Mutating a nanobody against a VRR-NUC domain-containing protein

The target, from a VRR-NUC domain-containing protein of Phycicoccus endophyticus, had this sequence: MAQTLRCLTYHTHDSRRSNPGSPDLVIAGRRGVLYRELKTATGRLSRAQDEWLSTLVLAGANAAVWRPEDWPVRIHREIRAVS

The starting nanobody was: QVQLVESGGGLVQAGDSLRLSCAASGRTDSSNLRGWFRQALGKEREFVAVISWSIRPSYYTDSVKGRFTISRDNAKNTVYLQMNSLKPEDTAVYYCARLNLYYVGNPTSEERYDYWGQGTQVTVSS

Modelled complex:
């Protein structure tokens, strides 16, 4: 999806040593960067995830949570906005 | 369900101080960002300040910087707004709100917030 819109993506959940709670996805486009935590429909943020997202939001970053219901409309719209 | 209750408003003279409180009740998730907004008669509601629960980055609208301080007591699930050097233009109903990290937008936009208190009146006479 992000690659179709010519964005770079970084996924923090695999094999890398990242700080607890860092966002799952970083999507960098020509016009901006998204930081997104992926949650199931009923999943809750851990304390560490909340701290990371909250800090990013107050620093002016485009940080939020995506849930499965956000596919495809909201997710496409938000990625397009930074493409 | 979350309930936010503001208190501490009142009538004061220019130059005075007030401390507003925002207590959260109900089964809340842990700390979301909490913000203060205000609405003067005949005007749209405007952002005042916001604070995170665990790290002290806070953000203020320009007109209150240096005069207002947002703080929190996590044990009491309460956020405070200390308002010093009050001016007549600070007269408004002050609202506490919770920022929803599922929503998108600037933390100064009221659309980023999902729960709101009923408000507390602050009146500053000259």
């Amino acid at each position: 999806m992000a690659q179709t819109l010519r964005c770079l993506t970084y996924h923090t959940h695999d094999s890398r040593r990242s700080n607890p709670g860092s966002p799952d996805l970083v999507i960098a486009g020509r016009r901006g960067v998204l930081y997104r935590e992926l949650k199931t429909a009923t999943g809750r943020l851990s304390r560490a995830q909340d701290e990371w997202l909250s800090t990013l939001v107050l620093a002016g970053a485009n940080a939020a949570v995506w849930r499965p219901e956000d596919w495809p409309v909201r997710i496409h719209r938000e990625i397009r906005a930074v493409s | 369900q979350v309930q936010l209750v503001e208190s501490g408003g009142g009538l004061v003279q220019a130059g005075d101080s007030l401390r507003l409180s925002c207590a959260a009740s109900g089964r809340t998730d842990s700390s979301n960002l909490r913000g203060w907004f205000r609405q003067a008669l005949g005007k749209e509601r405007e952002f005042v300040a916001v604070i995170s629960w665990s790290i002290r980055p806070s953000y203020y609208t320009d007109s209150v910087k240096g005069r207002f301080t947002i703080s929190r007591d996590n044990a009491k699930n309460t956020v405070y707004l200390q308002m010093n050097s009050l001016k007549p233009e600070d007269t408004a109903v002050y609202y506490c709100a919770r920022l929803n990290l599922y929503y998108v937008g600037n933390p100064t936009s009221e659309e980023r917030y999902d729960y709101w208190g009923q408000g507390t009146q602050v009146t500053v006479s000259s």

The site combined a target helix, carrying Asp50, Glu51 and the hydrophobic Leu53, Val57 and Leu58, with a strand around Val65, flanked by Arg44, Arg67 and Arg74. Numbering is sequential along each chain. Nothing here was measured: structures and binding outcomes alike are predictions. Each trial mutated the best design so far, which I'll call the reference.

In the first trial, the P57Q/L101M variant was predicted to bind more strongly than the starting design. In CDR2, Pro57 had only grazed target Leu58, whereas Gln57 hydrogen-bonded to target Glu51 and rested against Thr55. In CDR3, Met101 kept leucine's contacts with target Leu45 and Leu53 and its backbone hydrogen bond to Val65, while trading Asp50 for Ser54 and Val57. Either mutation could have helped, and both entered the reference.

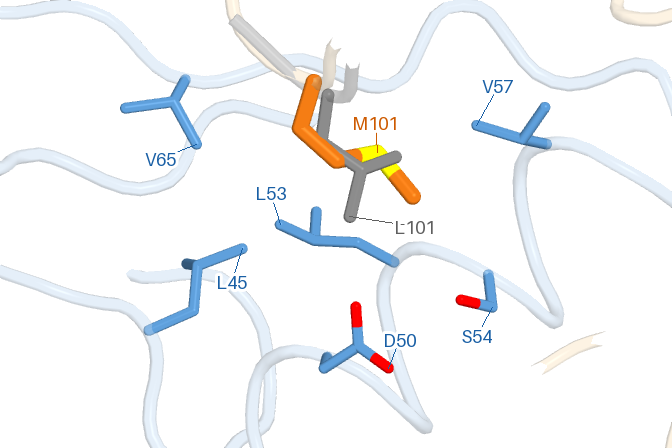
L101M is shown with the old side chain gray, the new one orange, and target residues, including Leu45, Leu53 and Val57, blue. Each close-up shows one of several predicted models, with close polar atoms joined by dashes; the text counts only contacts that most of the models share.

When S54A/Y102M was introduced, the modelled complex was weaker. Binder Ser54 in CDR2 had hydrogen-bonded to target Glu51, and Tyr102 in CDR3 to target Arg67. The replacements still touched those partners but made neither bond. Losing polar groups beside charged residues probably hurt, though we can't apportion the cost.

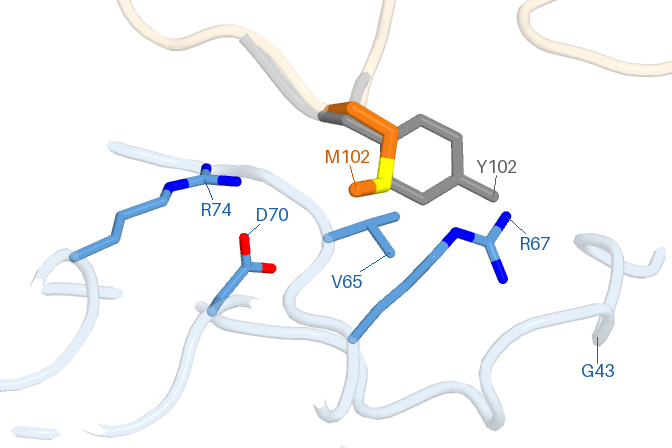
Y102M is shown with target Val65, Arg67 and Arg74.

V50F greatly weakened predicted binding. Val50, in CDR2, had lain just within reach of target Leu58, and with phenylalanine the nanobody could not be placed reliably. The ring may have been too bulky, but there were no trustworthy contacts to check.

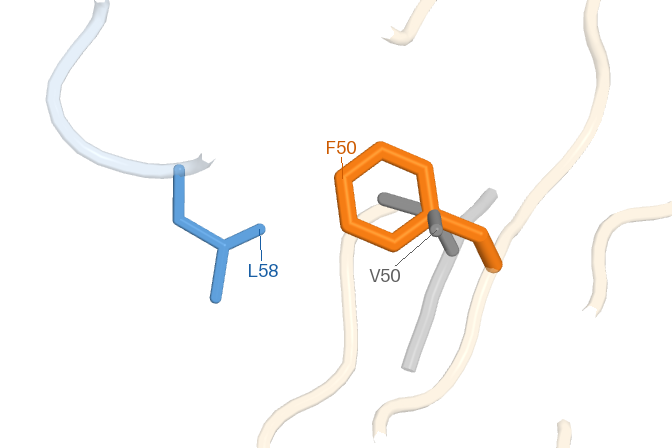
V50F is shown beside target Leu58.

The S58L/P107K variant was expected to bind on par with the reference. Binder position 58 skimmed target Leu58 either way. In CDR3, Lys107 gave up proline's contact with target Val57 but stayed against Leu58 and hydrogen-bonded to its backbone, while binder Val50 also settled against that leucine. Gains and losses may have cancelled, and the reference stayed.

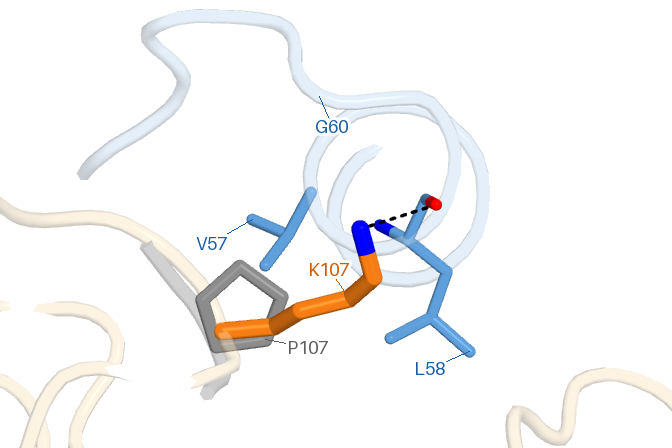
P107K is shown with target Val57, Leu58 and Gly60.

With D29Y introduced, the computed complex was about as tight as before. In CDR1, Asp29 had formed a salt bridge with target Arg44, whereas tyrosine merely brushed Arg44 and Arg47. Elsewhere, binder Tyr102 left target Val65 and gained hydrogen bonds to Glu69 and Asp70, perhaps compensating.

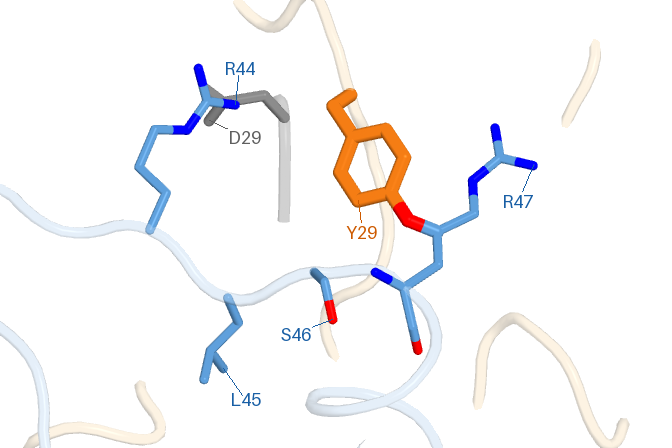
D29Y is shown near target Arg44 and Arg47, with the old binder laid onto the new pose.

N32G/L33F sharply weakened predicted binding. In CDR1, Asn32 had hardly reached target Asp50, but Leu33 had nestled against Ser54, Val57 and Leu58 on the target helix. The variant had no dependable bound arrangement. The ring might have crowded the helix, or glycine might have loosened the loop.

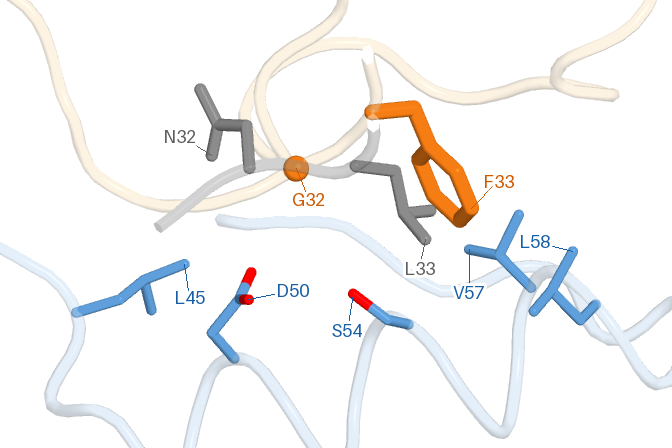
N32G/L33F is shown with target Asp50, Ser54, Val57 and Leu58.

The D29E variant was predicted to match the reference. Glutamate kept the charge yet lost the salt bridge to target Arg44, while binder Asn32 gained a hydrogen bond to target Asp50. Notice that conserving a charge did not conserve its interaction.

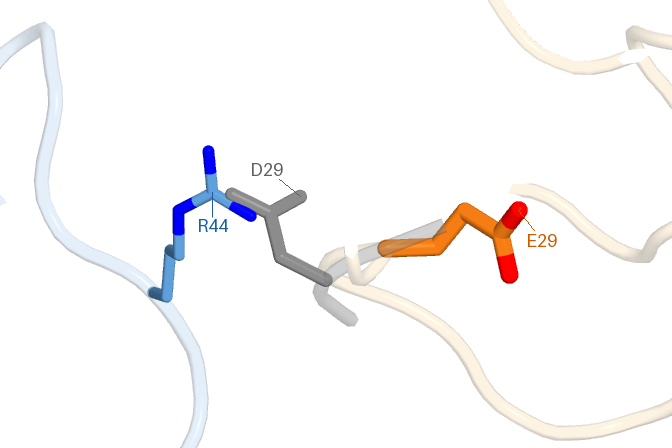
D29E is shown beside target Arg44.

When V104L was introduced, modelled binding was essentially no different. In CDR3, Val104 had sat at the fringe of target Arg36, Ala64, Arg74 and Glu78, and the longer leucine pressed against the last two. Binder Tyr102 gained contacts with target Asp70 and Arg74, but binder Ser54 lost its hydrogen bond to target Glu51. The extra packing brought no net benefit.

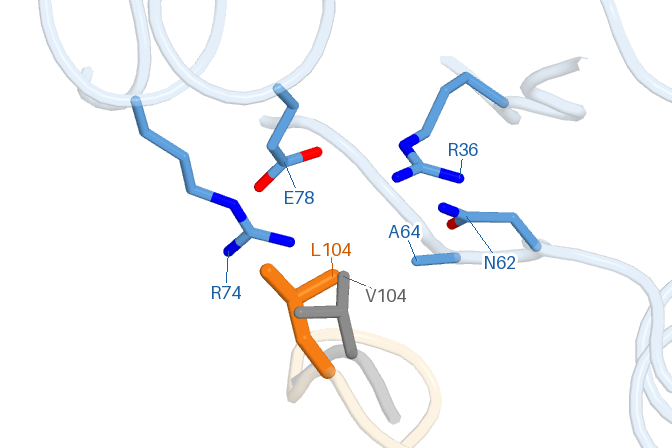
V104L is shown with target Ala64, Arg74 and Glu78.

D29N had no appreciable effect on predicted binding. The neutral Asn29 lost the salt bridge to target Arg44 and found no lasting contact in its place, which suggests that the bridge had been worth little.

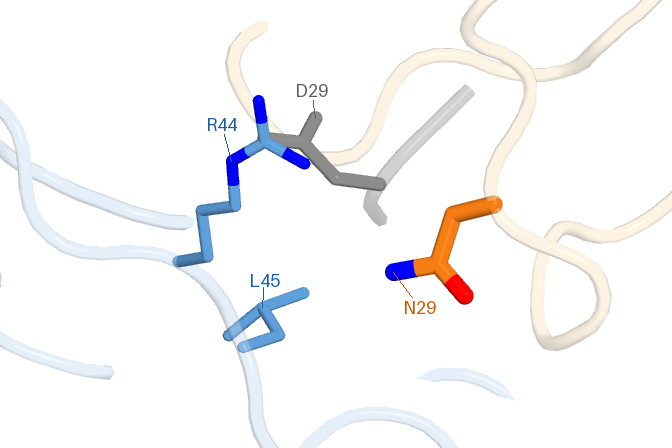
D29N is shown near target Arg44 and Leu45.

The L33K/M101F variant was expected to bind far more weakly than the reference. Binder Leu33 and Met101 had together covered target Leu45, Leu53, Ser54, Val57 and Leu58, and no convincing complex survived their replacement. A charge against that largely hydrophobic patch, or a rigid ring within it, could explain the loss.

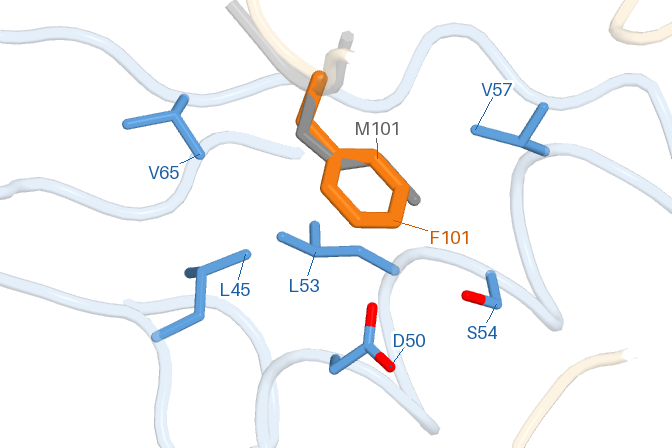
M101F is shown with target Leu45, Leu53, Val57 and Val65.

With S31D/S58R, the computed complex was about as tight as the reference. In CDR1, Asp31 lay against target Asp50 as serine had, despite the like charges. In CDR2, Arg58 lost serine's faint contact with target Leu58. Neither mutation was kept.

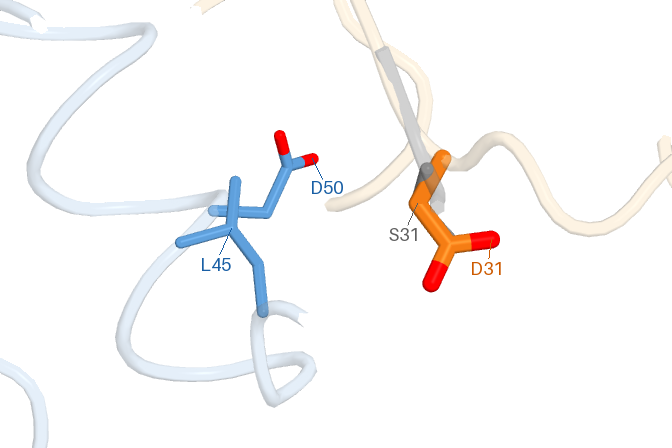
S31D is shown with target Leu45 and Asp50.

Y102D improved predicted binding. In CDR3, Asp102 replaced tyrosine's hydrogen bond to target Arg67 with a salt bridge, keeping the contact with Val65 and the backbone hydrogen bond to Arg74. A negative charge plausibly suited this arginine-lined part of the site, enough to outweigh two losses: binder Leu33's contact with target Val57, and binder Ser54's hydrogen bond to target Glu51. The reference became P57Q/L101M/Y102D.

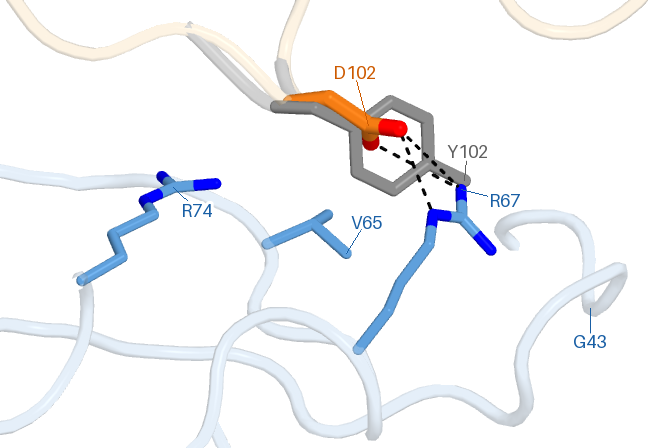
Y102D is shown with target Val65, Arg67 and Arg74.

The M101L variant, a reversion, was predicted to bind on par with this new reference. Leucine lost target Ser54 and Val57 but retained Leu45, Leu53 and the backbone bond to Val65. Methionine stayed, though its extra reach seemed dispensable. That hints that P57Q mattered in the first trial, but it was never tested alone.

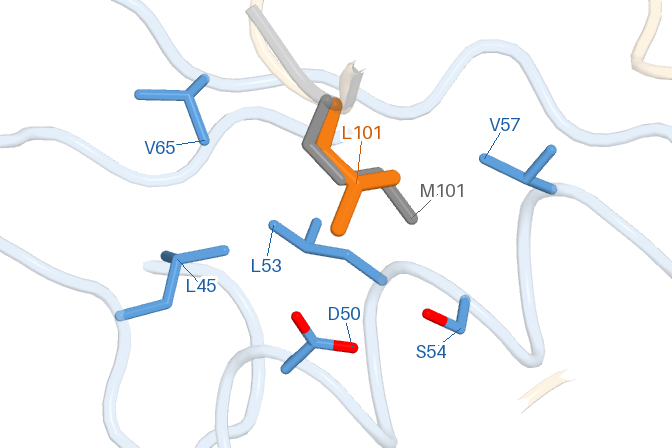
M101L is shown with target Leu45, Leu53, Ser54 and Val57.

When D29Y was introduced on this background, modelled binding hardly changed. Binder Asp29 no longer had a stable partner, and tyrosine only grazed target Arg44, so little was lost or gained.

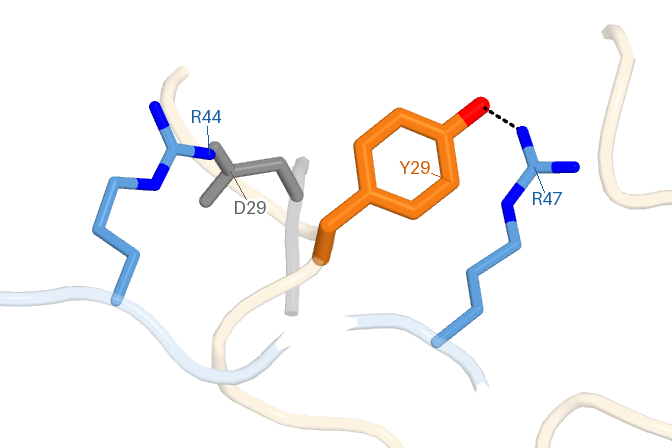
D29Y is shown near target Arg44 and Arg47.

D29Y/V104P weakened predicted binding. Tyr29 made only glancing contacts with target Leu45, Arg47 and Asp50. Pro104 sat more firmly than valine against target Ala64 and Glu78, and binder Leu33 regained target Val57, but binder Asp102 lost its packing against target Arg67. Since D29Y alone had been neutral, suspicion fell on the proline.

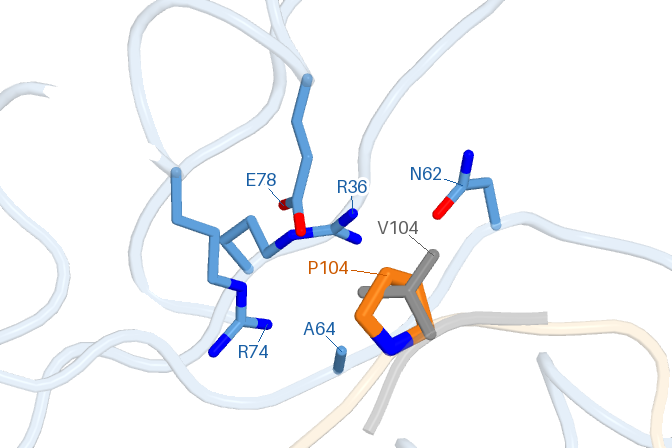
V104P is shown with target Ala64, Arg74 and Glu78.

The V104P variant, with no other mutation, was expected to bind more weakly than the reference. Proline leaned on target Glu78, which valine had scarcely reached, while binder Asp102 slipped off target Val65. Because leucine had been tolerated here, proline's constrained backbone may have been the problem, disturbing CDR3 around Asp102.

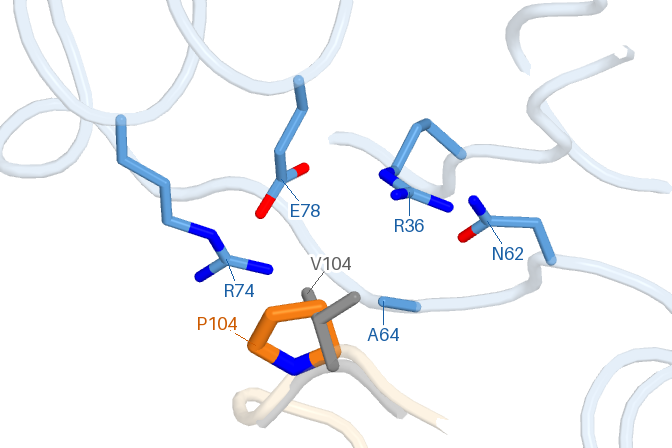
V104P is shown among target Arg36, Asn62, Ala64 and Glu78.

With D29Y/P107V, the computed complex was neither clearly tighter nor weaker. Binder position 29 still had no steady partner, and Val107 covered target Val57 as proline had. Either small nonpolar residue apparently served.

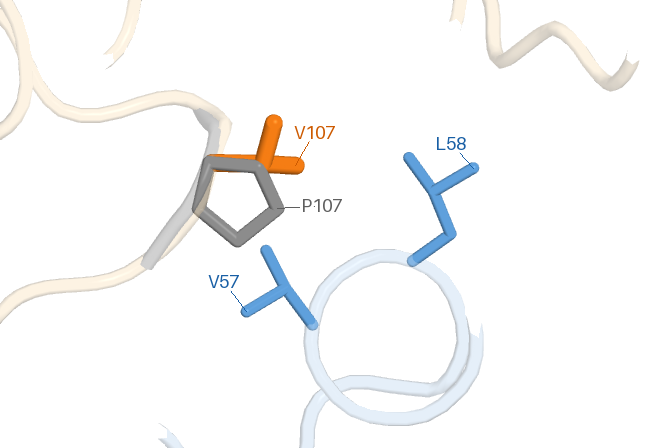
P107V is shown with target Val57 and Leu58.

S30N/D102E weakened predicted binding. In CDR1, position 30 remained marginal, brushing target Arg44 and Leu45 instead of Leu45 and Asp50. Glu102 kept all of aspartate's interactions, including the salt bridge to target Arg67, and binder Leu33 regained target Val57. The contacts don't explain this result, and neither mutation was isolated.

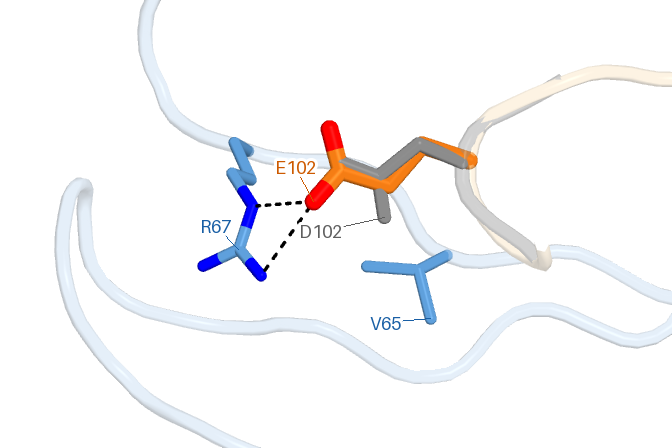
D102E is shown with target Val65 and Arg67.

The I55N variant was predicted to bind about as well as the reference. In CDR2, Ile55 had rested on target Glu51, Ser54 and Thr55, whereas asparagine only just reached Thr55. Binder Leu33 recovered target Val57, possibly offsetting the loss. The mutation was not kept.

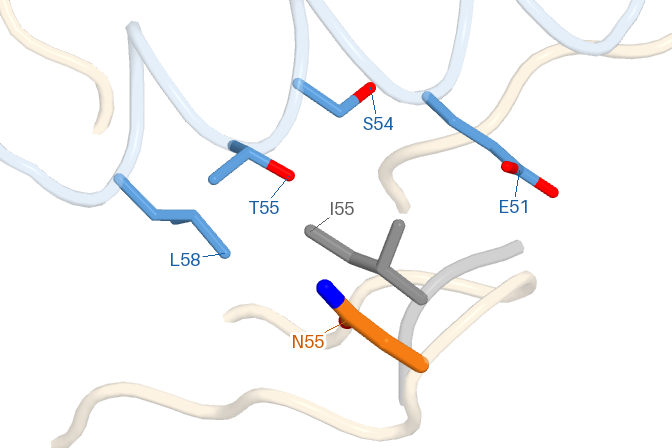
I55N is shown with target Glu51, Ser54 and Thr55.

The best design overall was P57Q/L101M/Y102D, predicted to bind far better than the start, with moderate confidence in its modelled interface. Its sequence was: QVQLVESGGGLVQAGDSLRLSCAASGRTDSSNLRGWFRQALGKEREFVAVISWSIRQSYYTDSVKGRFTISRDNAKNTVYLQMNSLKPEDTAVYYCARLNMDYVGNPTSEERYDYWGQGTQVTVSS

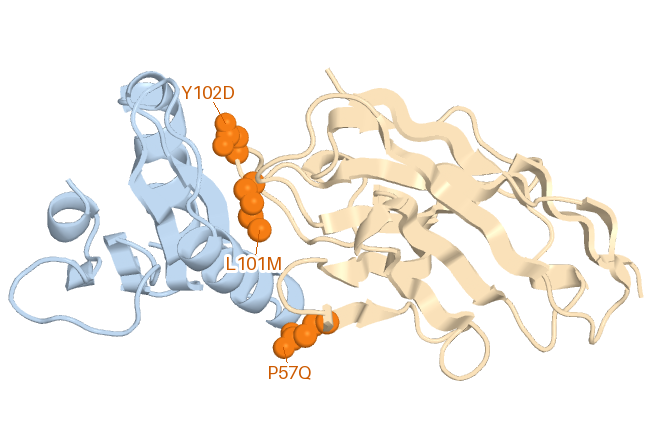
The whole final complex is shown with the target pale blue, the binder pale orange, and side chains that differ from the start as orange spheres.

So what does this target want? The predictions favored hydrophobic cover for its helix and nearby Leu45: leucine at binder position 33, and methionine or leucine at 101, whose backbone paired with target Val65. Next door, they favored aspartate at 102 facing target Arg67, the only mutation shown to help on its own. Glutamine at binder position 57 may have helped too, although its early contacts were not evident in the final interface. Binder positions 29, 31, 55, 58 and 107 tolerated the replacements tried.

The predictions argued against phenylalanine at binder position 50 and proline at 104. With less certainty, because the mutations came in pairs, they also argued against a ring or a charge at 33, a ring at 101, and methionine or glutamate at 102.